Side-chain replacements in a nanobody directed at a bacterial histidine kinase

The target is a bacterial histidine kinase, or possibly one domain of it, with the sequence: MAVSGKVISGGILGITAAFGIGVYYAQVYGYYETFTEGEVALTSIVSGAPTRIPVTEFEGIDADSSPIRYRACFKTPLSTAMLTETFTTLERSEPRNAPEWFGCFDAAQIAADIDAGIATAYLGAANFEFGIDRIVAIYDDGRGFVWHQINECGDKLYDGSQASDDCPERDQ

The starting binder is a nanobody (VHH) with the sequence: QLQLVESGGGLVQAGGSLRLSCTASGSVDQMGWFRQGPGKEREFVAYIILSIGKAYYADSVKGRFTISRDNAKNTLYLQMNSLKSEDTAVYYCAATSADSSARYVWGKGTRVTVSS

Structure prediction before any mutation:
């Protein structure tokens, strides 16, 4: 007896749905570590090196599965007016969504606030791992947020293109 | 263990000046002053990032207070001029260790009272 097209199509859809569900759970409920102590640094305009800033109320999450899963929330007594004269800013940056249980970090709101000029994005550290930048957003009310972002060097490594002259040497 | 000792507090008339000192027992990366007035929460006053030599001030004290450091004595100063009754508070020194602590180490505080 031949297997019908409905049976084959149903099996393919079922397997596809199972993979989709599994990927969703791994991305949302993966093994995150949480932590309540951490340093925040911004890259100095003059020196080009990450320089620690004062922070309080730090909370963060990270997972070993990917360098871009790190996200944190904090407070700082320094305003963006104080910080922007000293530290490198970015015109645009879009954080990745955090799991819903990490409620202090609203990626869509942070991105919209950067675009609107309500929050300022700073370079935390360029290429702290090859192709990965640390980004810090700070509001005038002292709220701060940290995430990691793949940069041009990382994008070219992933797609097999030659790295630009501005990229650091890769560790082999 | 990093320890901070403040001194220089006291009673002063409005319009007067005081200089606070904070001596650290070990290497520090960043130092600053915070204060807590009666019935209020602790608030930022002034801060210095030693590695880049940059000082920051709360708007309420900008132009009246000056933060400075004597590296030889490992001492942070806060020169407070044109004092107002609103400046009455316990002033706390805070620092982070050069060795990598993310947490502030706090002094015991020194009281400043500004009489009208």
């Amino acid at each position: 007896m031949a297997v019908s097209g409905k049976v084959i199509s149903g099996g393919i859809l079922g397997i596809t749905a199972a993979f989709g569900i599994g990927v969703y759970y791994a991305q949302v409920y993966g093994y995150y570590e949480t932590f309540t102590e951490g340093e925040v640094a911004l890259t100095s305009i003059v020196s080009g090196a990450p320089t620690r800033i004062p922070v309080t109320e730090f909370e963060g999450i990270d997972a070993d599965s990917s360098p871009i899963r790190y996200r944190a929330c904090f407070k700082t007594p320094l305003s963006t007016a104080m910080l922007t004269e000293t530290f490198t800013t970015l015109e645009r940056s879009e954080p990745r969504n955090a799991p819903e249980w990490f409620g202090c970090f609203d990626a869509a709101q942070i991105a919209a606030d950067i675009d609107a000029g309500i929050a300022t994005a700073y370079l935390g550290a360029a290429n702290f791992e090859f192709g990965i930048d640390r980004i810090v957003a700070i509001y005038d009310d002292g709220r701060g947020f940290v995430w990691h972002q793949i940069n041009e060097c990382g994008d070219k490594l992933y797609d097999g293109s030659q790295a630009s002259d501005d990229c650091p040497e890769r560790d082999q | 263990q990093l320890q901070l000792v403040e001194s220089g507090g006291g009673l002063v008339q409005a319009g007067g000046s005081l200089r606070l000192s904070c001596t650290a027992s070990g290497s520090v990366d960043q130092m600053g002053w915070f204060r807590q007035g009666p019935g209020k929460e602790r608030e930022f006053v002034a801060y210095i990032i030693l590695s880049i030599g940059k000082a920051y001030y709360a708007d309420s004290v900008k132009g009246r207070f000056t933060i400075s450091r004597d590296n030889a004595k490992n001492t942070l100063y806060l020169q407070m001029n044109s004092l107002k009754s609103e400046d009455t508070a316990v002033y706390y020194c805070a620092a982070t260790s050069a060795d990598s602590s993310a947490r502030y180490v706090w002094g015991k505080g020194t009281r400043v009272t500004v009489s009208s």

The site considered here on the target includes an acidic loop from T36 to E39, the strand and loop residues S44, S47 and T51 to E57, and a largely nonpolar group comprising P77, L78, M82, T86 and F87. All structures and binding outcomes are computed predictions, not experimental measurements. Numbering runs sequentially along each chain and follows no antibody scheme. Each candidate is made from, and compared with, the incumbent, meaning the best design so far.

For the R103Q variant, binding to the target probably persists unchanged. The starting design has no reliable placement on the target, and the neutral glutamine that replaces its arginine only grazes target T36. The starting design remains the incumbent.

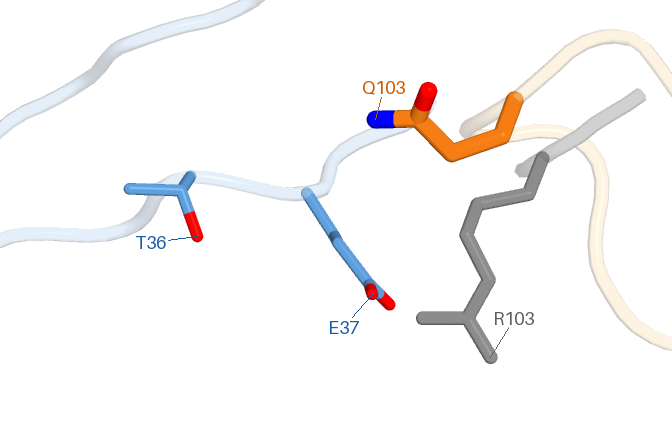
R103Q beside target T36 and E37, with the old side chain gray, the new one orange and target residues blue. Dashes in these pictures mark polar contacts in a single prediction; the text goes by what most predictions agree on, which may be fewer bonds.

The binder is next changed by A98E, with no net effect on predicted binding. The added carboxylate leaves the nanobody as uncertainly placed as before, so there are no contacts to interpret, and alanine stays.

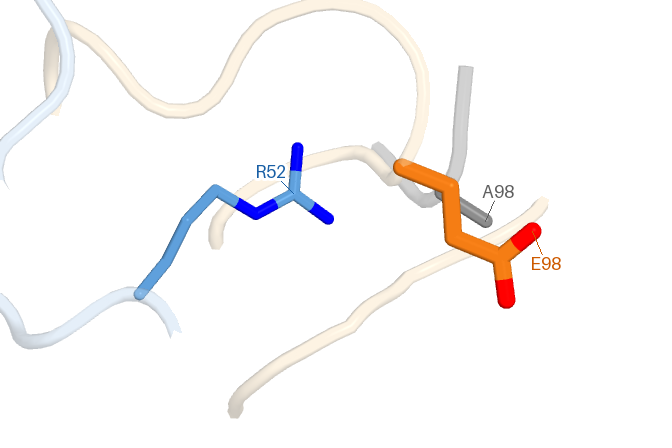
A98E, shown with target R52.

Against the target, Q30N is predicted to make a worse binder. Asparagine keeps the amide on a shorter side chain, but neither version docks convincingly, so contacts cannot explain the decline. Q30 is retained.

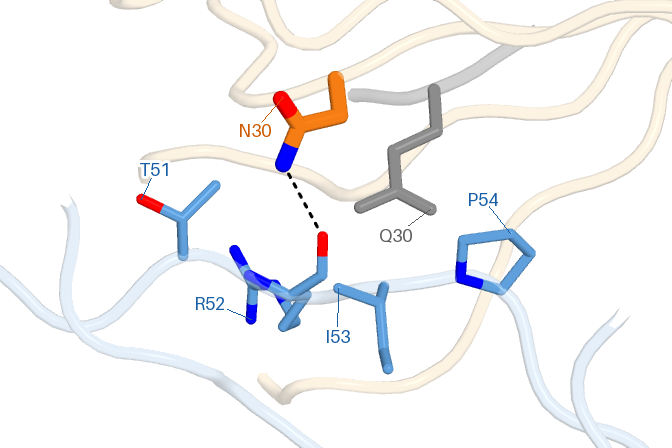
Q30N beside target T51, R52, I53 and P54.

For the T96I+A102G variant, binding probably improves. A defined pose now appears, in which binder I96 rests against target R52 and binder G102 lightly touches target E39 and R52. Isoleucine may offer a better nonpolar surface for the arginine's aliphatic stem, and glycine may let the binder loop bend more freely, but their contributions cannot be separated. This candidate becomes the incumbent.

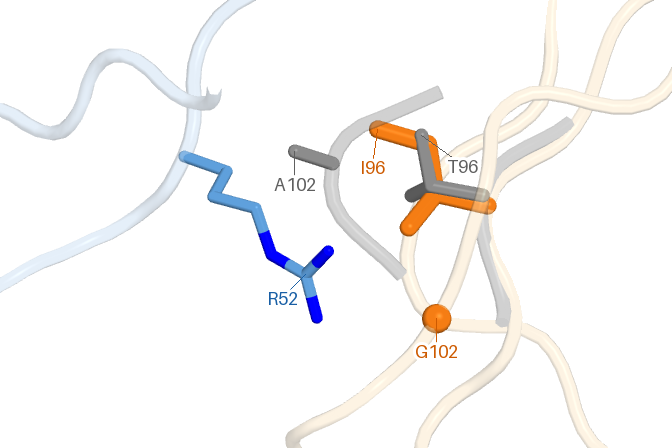
T96I+A102G near target R52, with the old binder superimposed on the new pose.

The replacement S100T has essentially no effect on modelled binding. Binder S100 forms a backbone hydrogen bond with target R52, whereas threonine only brushes target E39 and R52. Salt bridges appear from binder D29 to target R52 and from binder R103 to target E37, perhaps offsetting that loss. The incumbent stands.

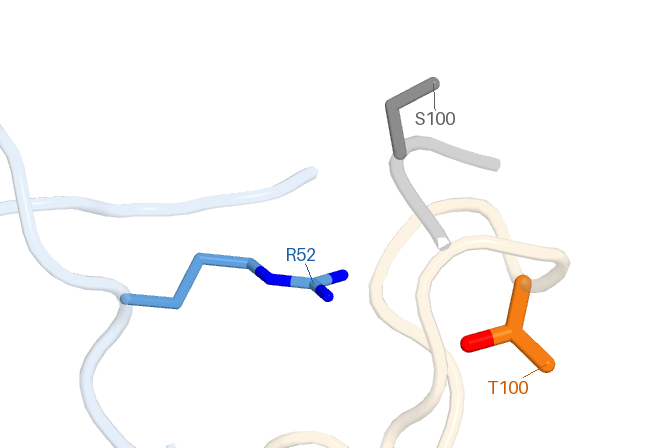
S100T near target R52, with the old binder superimposed on the new pose.

S51Y+Y56I is expected to make a far worse binder. In the incumbent, S51 scarcely reaches target T51, while Y56 lies against target L78 and M82 and hydrogen-bonds to target T86. The candidate has no dependable pose and is discarded. Losing the ring and hydroxyl of Y56 is a plausible cause, although the added bulk at binder position 51 could also contribute.

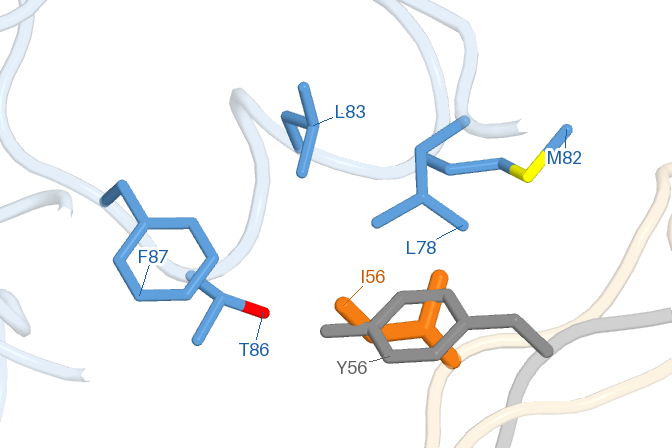
Y56I among target L78, M82, L83, T86 and F87.

With Y104L, predicted binding improves greatly. Tyrosine contacts target P54, whereas leucine contacts both P54 and P77, suggesting that a branched aliphatic group fits these proline rings better. Elsewhere, binder D29 gains a salt bridge with target R52, and binder Y47 and Y56 settle against target L78 and T86 respectively, although binder F44 leaves target P77. The benefit may thus extend across the interface. Y104L is carried forward.

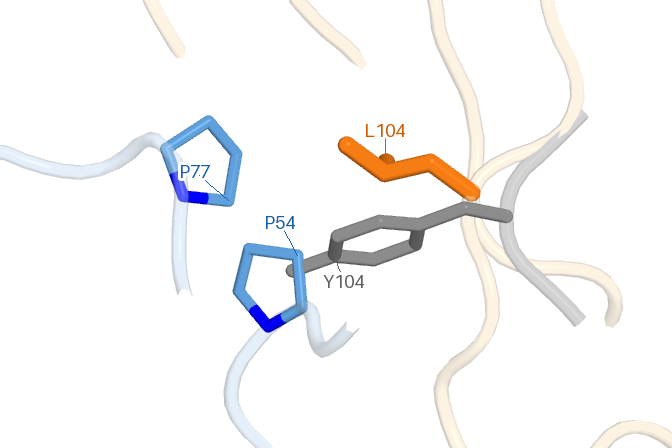
Y104L beside target P54 and P77, with the old binder superimposed on the new pose.

The binder is then changed by Y47V+Y56H+S101T, and severe impairment is predicted. In the incumbent, Y47 meets target L78, Y56 covers target M82, E85 and T86 with a hydrogen bond to T86, and S101 makes only glancing contacts. No credible pose survives the replacements. Shrinking both tyrosines probably removes important packing, but no single replacement can be blamed, and none is kept.

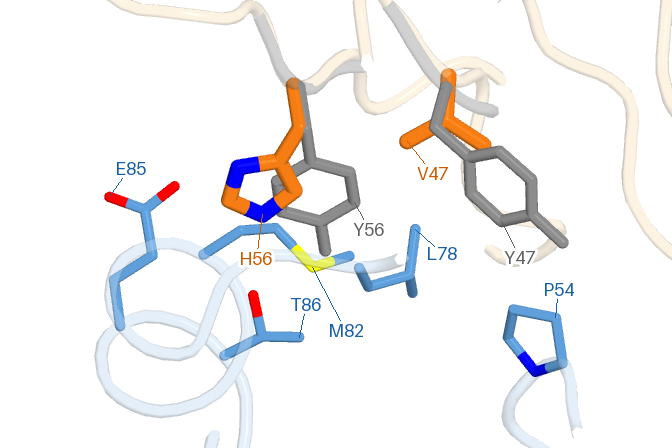
Y47V+Y56H with target P54, L78, M82, E85 and T86, the variant superimposed on the earlier pose.

Against the target, K54V makes for a better binder in the prediction. Lysine only skims target E85, so its charge appears to be of little use, whereas the compact valine sits against target T86. Binder I52 also gains contact with target F87, and binder R103 hydrogen-bonds to the backbone of target T36. Binder Y56 gives up its packing against T86 but keeps the hydrogen bond. The candidate becomes the incumbent.

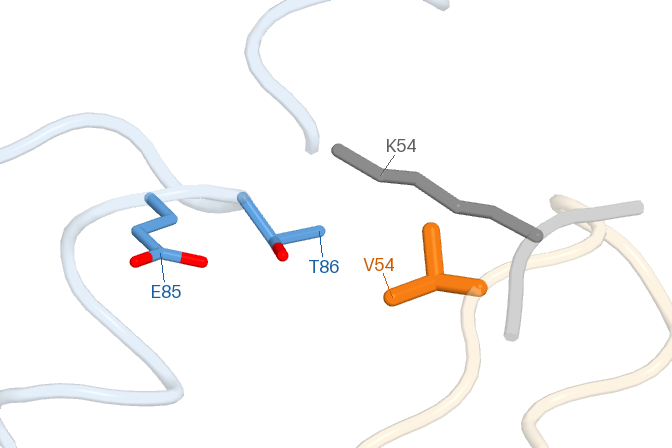
K54V beside target E85 and T86.

For A55K+S100T+R103Q, binding probably stays much the same. Binder position 55 has no lasting contact in either form, and T100 preserves the backbone hydrogen bond to target R52. Binder R103 loses a salt bridge with target E37 and hydrogen bonds to the backbone of target T36 and T56. In apparent compensation, binder Q103 and S101 lie against E37, and S101 pairs backbone to backbone with target E39. The incumbent is kept.

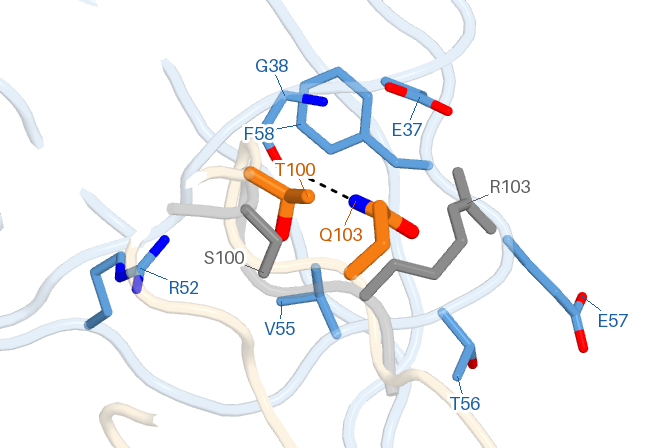
S100T+R103Q with target residues including E37, R52 and T56.

The replacement I49F impairs computed binding. Isoleucine only approaches target T51, R52 and F87, while phenylalanine presses against target T51, I53, M82 and F87, and binder Y47 gains contact with M82. However, binder F44 loses target L78, and binder R103 loses its bond to target T36. The larger ring may gain local contact by displacing other parts of the interface, and it is not adopted.

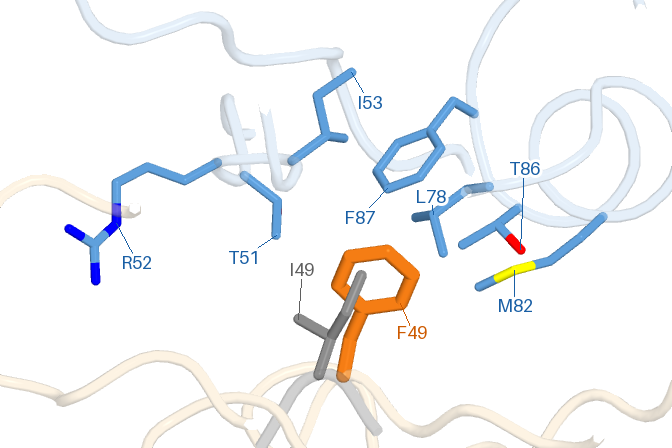
I49F among target residues including T51, I53, M82 and F87.

Y56S+L104G is predicted to yield a much poorer binder. Serine is probably too short to reproduce the tyrosine's packing against target L78 and M82 or its hydrogen bond to target T86. Glycine removes the side chain lying on target P54 and P77, and may loosen the backbone that bonds to target V55. With both regions altered together, the nanobody loses its defined placement, and the incumbent stands.

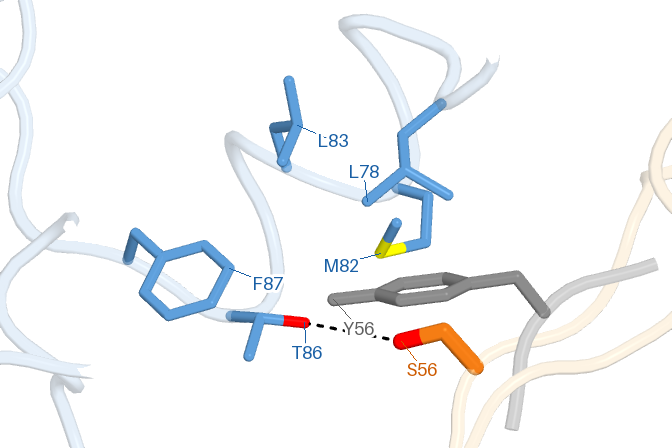
Y56S among target L78, M82, L83, T86 and F87.

For the S101A+R103Q variant, binding is probably unaltered. Alanine keeps the contact with target G38 but lacks serine's hydrogen bond to target E37. Glutamine exchanges arginine's salt bridge and hydrogen bonds for packing against E37 and a bond to the G38 backbone. This acidic loop again seems not to require a positive charge at binder position 103. Neither replacement is retained.

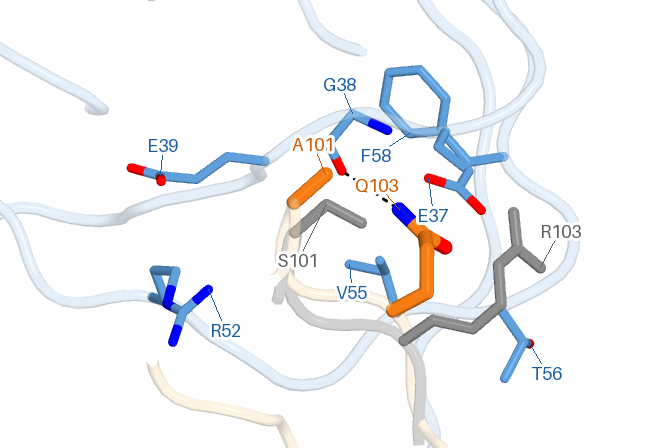
S101A+R103Q with target residues including E37, G38, E39 and T56.

The binder is changed by I96L+A98D+S101I, and the predicted result is enhancement. Where binder I96 contacted target P54, leucine spans target R52, I53 and P54 and makes a backbone hydrogen bond to R52. Binder D98 forms a salt bridge with R52, which alanine hardly reached. Binder I101 trades serine's hydrogen bond to target E37 for packing against it, while still meeting target G38. The gains evidently outweigh the lost links from binder D29 to R52 and from binder R103 to target T36, although credit belongs only to the set. All three enter the incumbent.

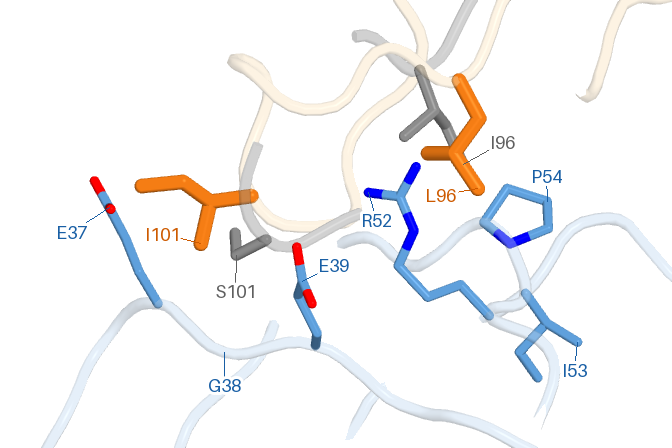
I96L+S101I beside target E37 to E39 and R52 to P54.

Against the target, Y47F+D98F likely makes a worse binder. Without its hydroxyl, binder residue 47 keeps target P54 but loses target L78. Binder F98 cannot form the salt bridge and only grazes target R52, from which binder L96 also disengages. The returning salt bridge between binder D29 and R52 seems insufficient compensation. Either replacement could be responsible, and both are dropped.

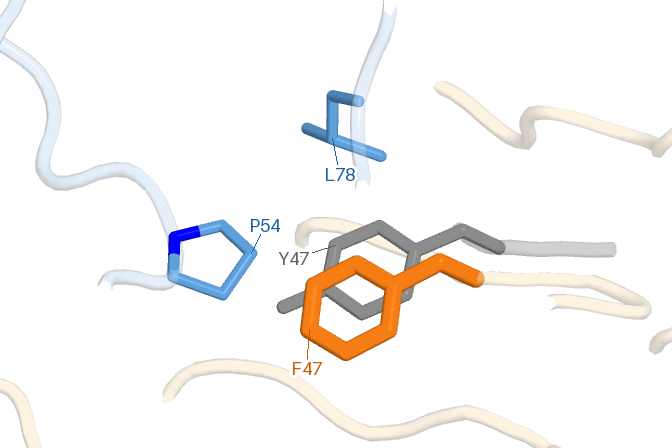
Y47F beside target P54 and L78.

For S97F+G102L, binding probably deteriorates. Both positions keep their backbone hydrogen bonds, to target R52 and V55 respectively, and leucine adds contact with target E37, G38 and E39. Farther away, binder Y47, I49 and Y56 gain packing against target M82, F87 and T86 respectively, but binder F44 loses target L78 and M82, and Y47 loses target P54. The added bulk may shift the nanobody into a less favorable seat. The incumbent is unchanged.

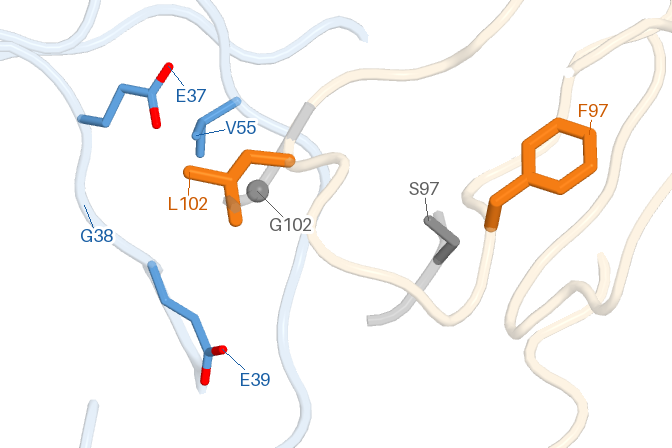
S97F+G102L with target E37, G38, E39 and V55.

Changing the binder by I52Y brings a predicted impairment. Isoleucine lies against target S44 and F87. Tyrosine reaches target S44, S47, T51 and T86 and hydrogen-bonds to S47 and T51, but abandons F87. Binder V54 also loses target T86, and binder L96 loses its backbone bond to target R52. The new polar contacts, which must compete with water, may not repay these losses, and isoleucine stays.

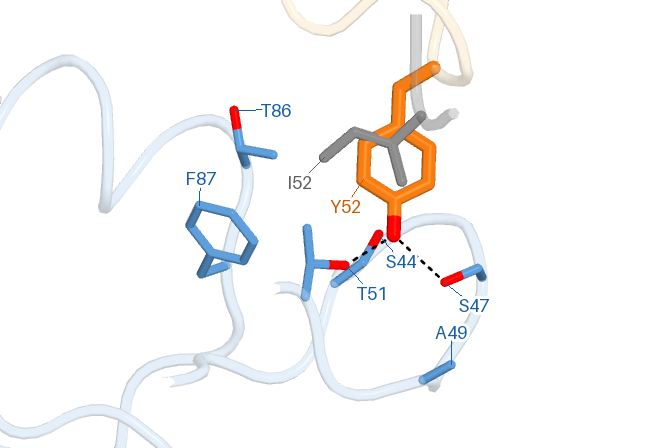
I52Y among target S44, S47, A49, T51, T86 and F87.

I101P is expected to make an essentially unchanged binder. Proline keeps the contact with target G38 but not that with target E37, and the backbone bond from binder L96 to target R52 is lost. Neither interaction appears decisive here, and the incumbent keeps I101.

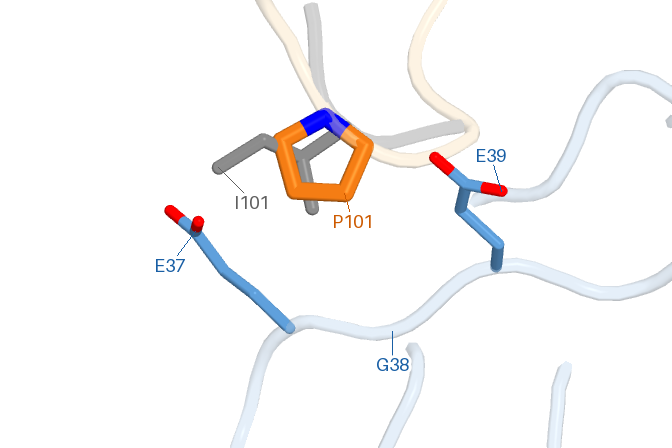
I101P beside target E37, G38 and E39.

The best design overall carries K54V+T96L+A98D+S101I+A102G+Y104L. It has a confidently modelled interface and is predicted to bind far better than the starting nanobody. Its sequence is: QLQLVESGGGLVQAGGSLRLSCTASGSVDQMGWFRQGPGKEREFVAYIILSIGVAYYADSVKGRFTISRDNAKNTLYLQMNSLKSEDTAVYYCAALSDDSIGRLVWGKGTRVTVSS

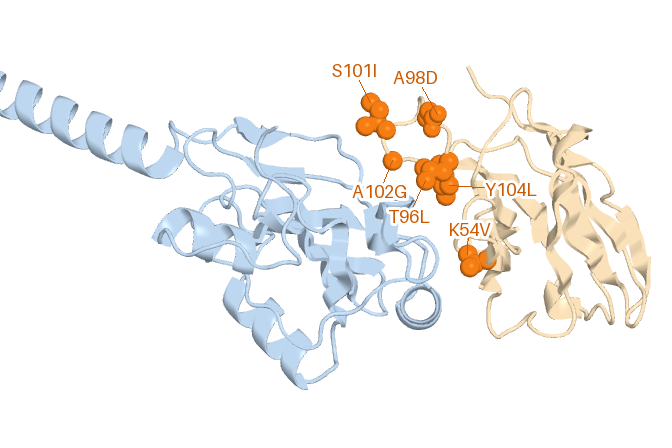
The whole final complex, with the target pale blue, the binder pale orange and side chains that differ from the start as orange spheres.

The predictions favor a binder that engages the target segment from R52 to V55 with both side chains and backbone. Leucines at binder positions 96 and 104 cover target P54, and binder D98 pairs with target R52, which also takes hydrogen bonds from binder Q30, L96 and S97. Binder G102 bonds to the backbone of target V55. The clearest evidence for individual replacements supports moderate aliphatic side chains, namely leucine at binder position 104 and valine at 54, since the other gains arise in combinations.

On the target surface from P77 to F87, the predictions favor keeping the binder's aromatic F34, F44, Y47 and Y56, together with the compact I52 and V54. Every candidate lacking Y56 loses its pose, although each also carries other replacements. Binder positions 100, 101 and 103 are more tolerant. The changes to avoid are shortening Q30, placing large rings at binder positions 49 or 52, enlarging 97 and 102 together, and removing the Y47 hydroxyl along with the D98 charge. On this target, extra bulk often adds local contacts while lowering predicted binding.